Interviewer: The target is a DUF2384 domain-containing protein from Actinomycetes: MTSAAEIAREMADEVVRTRRTVAALGAAIEAAHVRASPALARAVQAEEGLYQRIADEFGLLTSAEAGRRLGSRSKAARNLALSARRDGQLLALRRGRYDLFPGFQFDDHGARPVVAALIALGEEHERSEAGLVQWLMAPTTYLDGLRPVDVIDDPDRLLSVAREAFGVQW

The starting antibody Fv, numbered sequentially along each chain, is: VH: QVQLQQSGPRLVRPSQTLSLTCAISGDSITNFKAIWNWIRQSPSRGLEWLGYTLYYDSWLNDYAVSVKSRITVNPDTSRNQFTLQLNSVTPEDTALYYCARQLRAGPLGYWGQGTLVTVSS VL: QSALTQPASVSGSPGQSITISCTGTSSDVELIFRVSWYQQHPDKAPKVLLYYAIQRKSGVSSRFSGSKSGNTASLTISGLQAEDQADYHCSSLLINNTWVFGGGTKLTVL

Designer: All structures and binding effects here are computed predictions, not measurements.

Interviewer: Is binding lower or higher after light-chain Y51→H and I54→D?

Designer: Far lower, by prediction. Light-chain Y51 lies against target A120, L121 and E124 and hydrogen-bonds to E124, while light-chain I54 meets target R163. The variant has no reliable pose, so lost packing is only a plausible cause. The starting design remains our template, the best design so far.

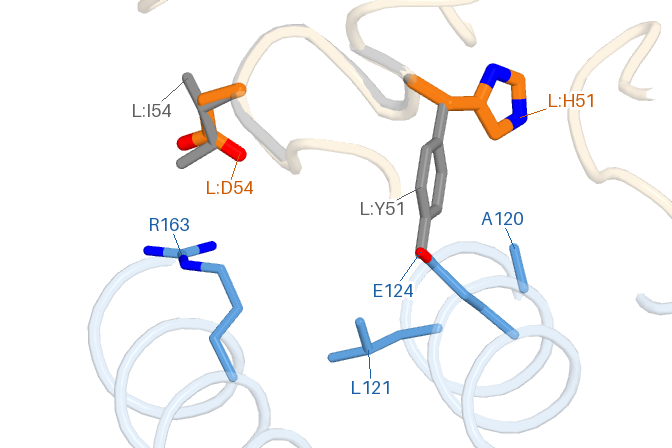
Light-chain Y51→H and I54→D laid onto the earlier pose, with old side chains gray, new ones orange and target A120, L121, E124 and R163 blue. Each close-up shows one of several predicted models, with close polar atoms joined by dashes; only those that persist from model to model count as bonds in the text.

Interviewer: Is the antibody a worse binder than the template after heavy-chain L54→R?

Designer: No, it is predicted to bind better, and becomes the template. Leucine only grazes target R86. Arginine rests against it, hydrogen-bonds to its backbone and forms a salt bridge with target D87. These gains apparently outweigh the neighboring positive charges and a lost bridge between heavy-chain R104 and target E129.

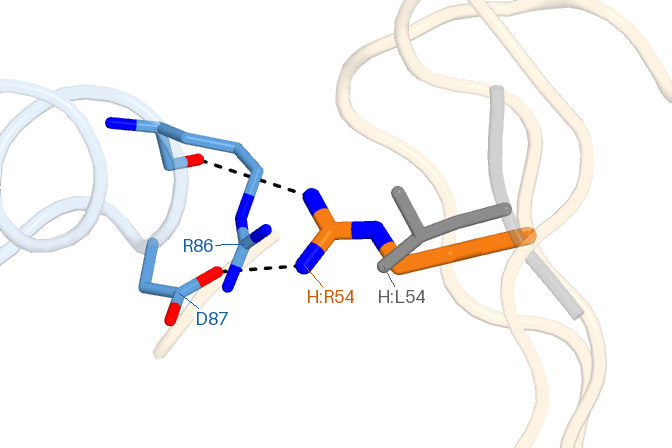
Heavy-chain L54→R beside target R86 and D87.

Interviewer: Does binding survive light-chain I54→H and Q55→I intact?

Designer: Yes, and predicted binding improves, so both mutations carry forward. Histidine loosens the contact position 54 now has with target D156, but isoleucine 55 reaches target L121 as well as L159. A nonpolar side chain plausibly suits those leucines better than glutamine, though neither mutation is tested alone.

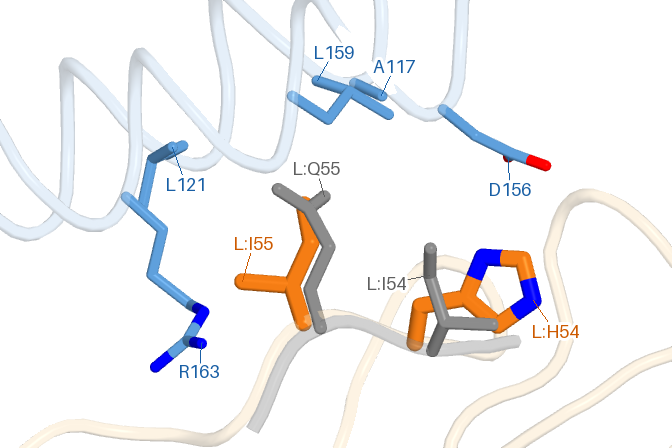
Light-chain I54→H and Q55→I with target L121, D156 and L159.

Interviewer: Describe how the variant with heavy-chain Y56→R and light-chain Y51→K binds compared with the template.

Designer: Much more weakly in the prediction, and it cannot be placed with confidence. Heavy-chain Y56 normally leans on target R86, where arginine could be repelled. Lysine may also replace the light-chain ring poorly over target A120 and L121.

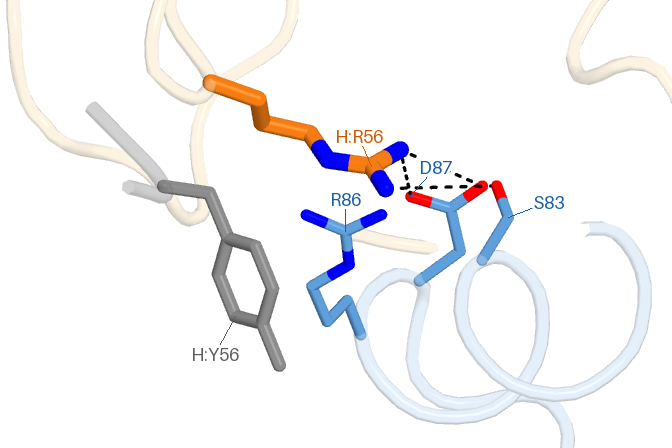
Heavy-chain Y56→R near target S83, R86 and D87.

Interviewer: I only have budget for improvements. Does heavy-chain Y56→L with light-chain F33→M and Y52→M qualify?

Designer: It doesn't; computed binding drops sharply. In the template these rings cover target R86, P113 and the A116, A117 and A120 patch, respectively. No dependable pose emerges, but the result suggests that hydrophobicity alone cannot replace at least one ring.

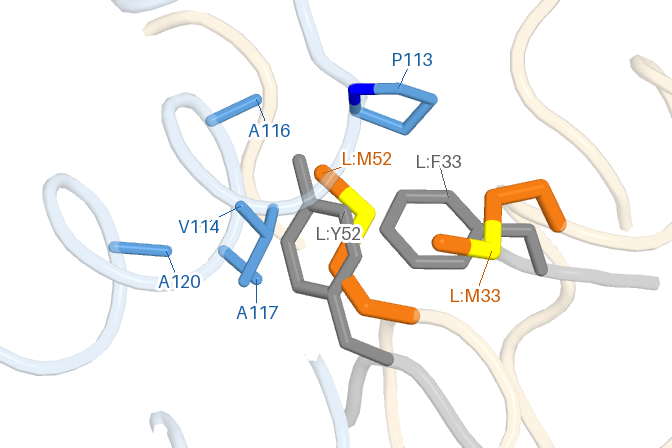
Light-chain F33→M and Y52→M with target P113, A116, A117 and A120.

Interviewer: How would you describe the impact of heavy-chain L103→D and G106→S?

Designer: Strongly negative, the prediction says. Leucine just brushes target E123, and aspartate puts a like charge beside it, which probably costs binding. Serine, like glycine, hardly meets target A120, though it may constrain the loop. Heavy-chain R104 also loses its hydrogen bond to the backbone of target R85.

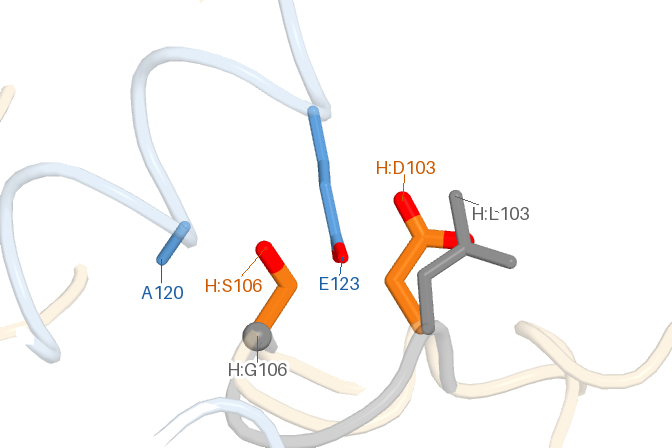
Heavy-chain L103→D and G106→S beside target A120 and E123.

Interviewer: Is binding lower or higher with heavy-chain D57→G and L103→R plus light-chain R56→Q?

Designer: Lower, as modelled. Heavy-chain position 57 has no lasting target contact either way, while arginine 103 gains packing against target E123. The light-chain glutamine removes a positive charge near target R163 and skims E124. These changes look helpful, so the contacts don't explain the loss.

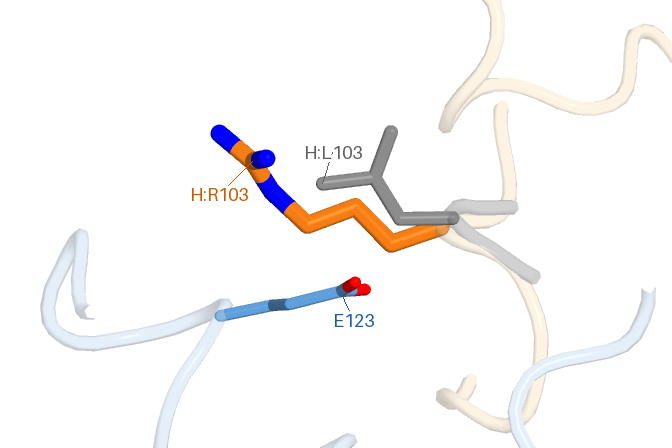
Heavy-chain L103→R next to target E123.

Interviewer: Does light-chain K57→Y make a worse binder?

Designer: No, it is expected to bind about the same. Both side chains lie against target E124, so the ring seems to add little, and light-chain I55 slips off target L121. The template keeps lysine.

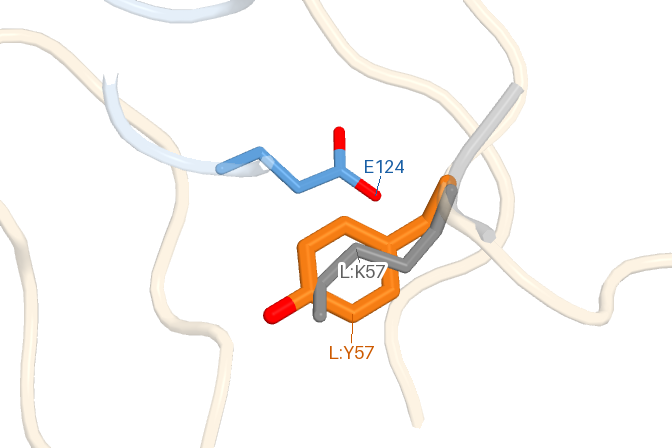
Light-chain K57→Y beside target E124.

Interviewer: Does binding survive heavy-chain R104→Y with light-chain F33→M?

Designer: No, predicted binding weakens greatly. Heavy-chain R104 hydrogen-bonds to the backbone of target R85 and forms a salt bridge with E123. Tyrosine packs broadly there but makes neither bond, while the light-chain methionine still meets target P113. The missing polar bonds are a likely cause, although methionine may contribute.

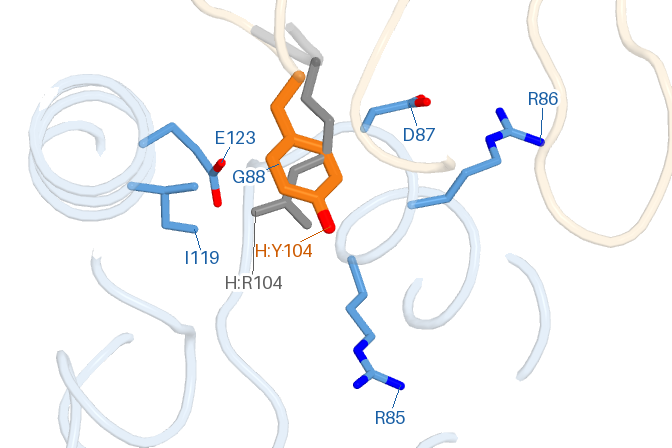
Heavy-chain R104→Y among target R85, R86, D87, G88, I119 and E123.

Interviewer: How does the variant with heavy-chain R54→E and R104→N plus light-chain N97→V compare with the template?

Designer: It is predicted to bind far more weakly, with no trustworthy pose. It gives up the arginines that pair with target D87 and E123, and the asparagine that hydrogen-bonds to D87. Glutamate could also repel that aspartate.

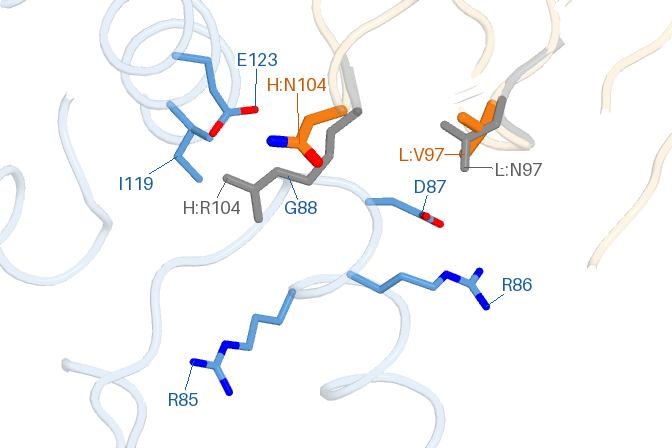
Heavy-chain R104→N and light-chain N97→V laid onto the earlier pose, with target R85, D87 and E123.

Interviewer: Does heavy-chain F32→D with light-chain R34→K and H54→I earn a place in my budget?

Designer: It does; computed binding goes up, and all three enter the template. Histidine only grazes target D156, whereas the restored isoleucine sits against D156 and L159. The lysine gains a glancing contact with target Q89, and heavy-chain position 32 has no steady contact before or after. Better packing is plausible, but the credit can't be divided.

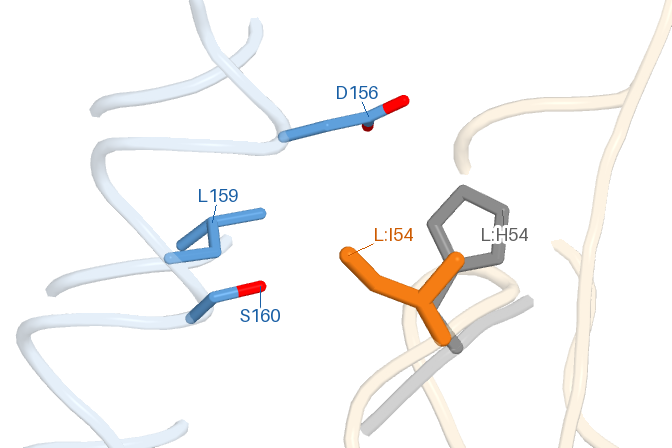
Light-chain H54→I with target D156, L159 and S160.

Interviewer: What is the impact of heavy-chain L60→R?

Designer: Negligible, according to the prediction, so leucine stays. Arginine makes fuller contact with target R86 than leucine does, but brings like charges together, and the effects may cancel.

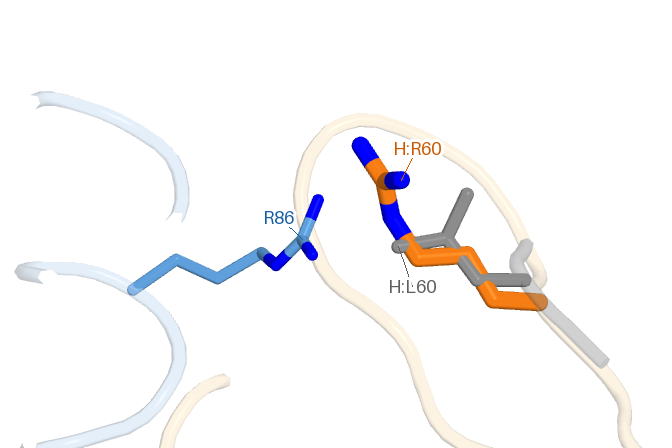
Heavy-chain L60→R beside target R86.

Interviewer: Is binding lower or higher after heavy-chain A105→V and light-chain I55→V?

Designer: Much lower, as computed. Heavy-chain V105 keeps the backbone hydrogen bond with target D87 and adds packing against D87 and Q89. Light-chain V55 still touches target L121 and L159. The contacts don't account for so large a drop.

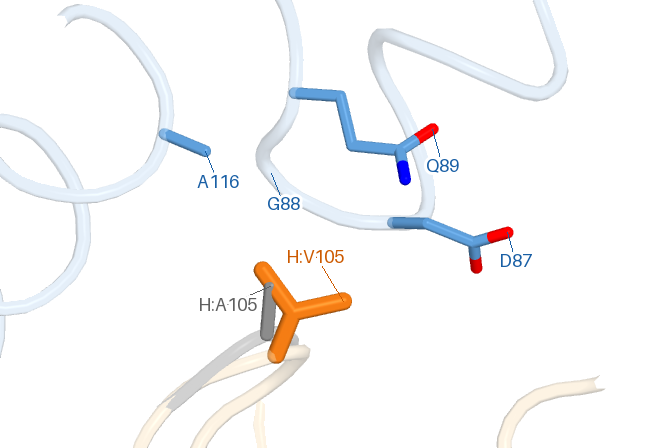
Heavy-chain A105→V near target D87, G88, Q89 and A116.

Interviewer: Is the antibody worse with heavy-chain R104→K plus light-chain Y51→L and I55→W?

Designer: Yes, it is predicted to bind far worse, and its placement is uncertain. Lysine keeps the charge but may miss arginine's bond to target R85, leucine lacks the hydroxyl for target E124, and tryptophan may crowd target L121 and L159. Any of these could matter.

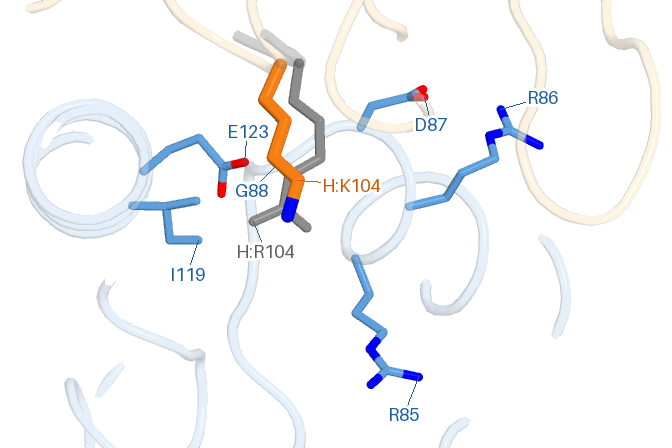
Heavy-chain R104→K with target R85, D87, G88 and E123.

Interviewer: Does binding come through light-chain N97→R intact?

Designer: Yes, intact but no stronger in the prediction. A hydrogen bond to target D87 gives way to packing and a salt bridge with the same residue, apparently an even trade. The template keeps asparagine.

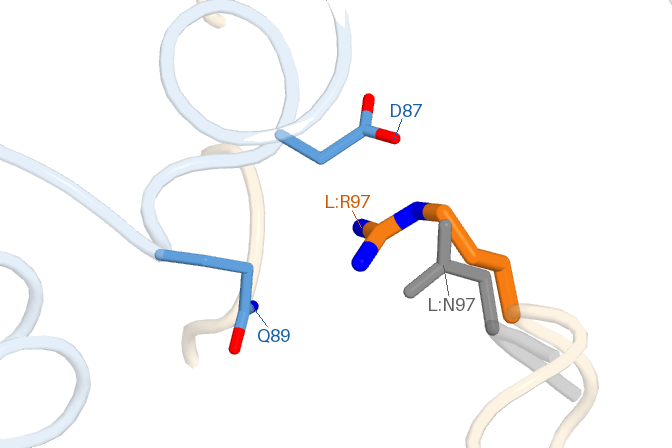
Light-chain N97→R beside target D87 and Q89.

Interviewer: Describe binding with heavy-chain L103→F plus light-chain Y52→F and I54→Y.

Designer: Modelled binding is far weaker than the template's. Both phenylalanines keep their predecessors' contacts, and tyrosine 54 adds hydrogen bonds to target D156 and, through its own backbone, R163. However, heavy-chain R54 and R104 lose packing against target R86 and G88, and light-chain Y51 leaves target L121. Added bulk may shift the whole fit.

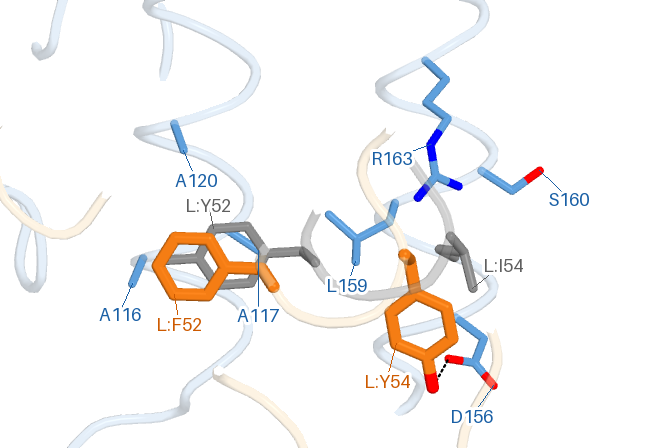
Light-chain Y52→F and I54→Y with target A116, A117, A120, D156, L159 and R163.

Interviewer: Does light-chain I55→L qualify for my budget?

Designer: It doesn't; predicted binding is flat. Leucine keeps target L121 and L159 and adds A117, while light-chain I54 trades packing against target D156 for a backbone hydrogen bond to R163. Either isomer seems to suit this patch, and isoleucine stays.

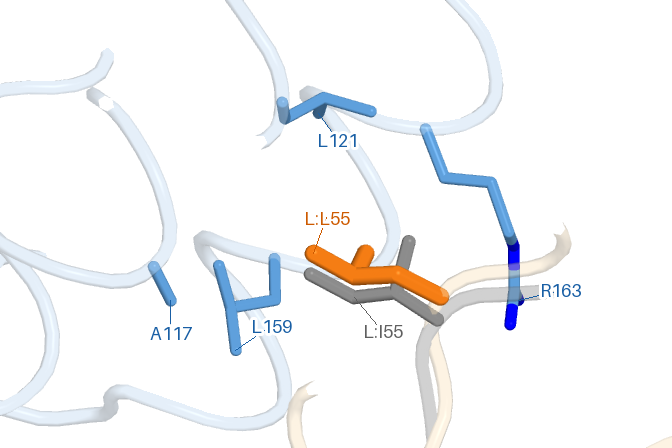
Light-chain I55→L among target A117, L121, L159 and R163.

Interviewer: Which design is best overall?

Designer: The template carrying heavy-chain F32→D and L54→R with light-chain R34→K and Q55→I. It is predicted to bind far better than the start, with a confidently modelled interface: VH: QVQLQQSGPRLVRPSQTLSLTCAISGDSITNDKAIWNWIRQSPSRGLEWLGYTRYYDSWLNDYAVSVKSRITVNPDTSRNQFTLQLNSVTPEDTALYYCARQLRAGPLGYWGQGTLVTVSS VL: QSALTQPASVSGSPGQSITISCTGTSSDVELIFKVSWYQQHPDKAPKVLLYYAIIRKSGVSSRFSGSKSGNTASLTISGLQAEDQADYHCSSLLINNTWVFGGGTKLTVL

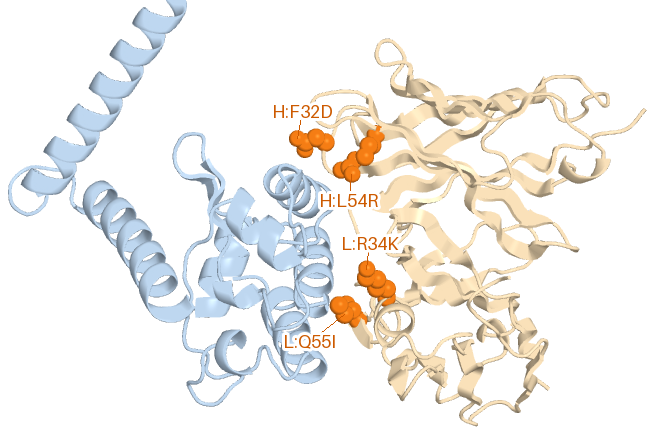
The final complex, with the target pale blue, the binder pale orange and side chains that differ from the start as orange spheres.

Interviewer: What does this target want from a binder?

Designer: Around target R85 to G88, the predictions favor arginines that combine a salt bridge with close packing. Heavy-chain R54 pairs with target D87 and is the only gain traced to a single mutation. Heavy-chain R104 links target E123 to the backbone of R85. Beside them, heavy-chain Y56 covers target R86, and the small heavy-chain A105 bonds backbone to backbone with target D87.

Along the target's helices, they favor light-chain aromatics: F33 on target P113, Y52 on the alanine patch and Y51 reaching target L121 and E124. They also favor isoleucine at light-chain 54 and isoleucine or leucine at 55, both against target L159, while light-chain K68 pairs with target D156.

They disfavor variants that replace those aromatics or heavy-chain R104, alter heavy-chain L103, A105 or G106, or put acids beside target D87 or E123, although all that evidence comes from combined mutations. Larger side chains at heavy-chain 60 or light-chain 57 and 97 are tolerated, but bring no predicted gain.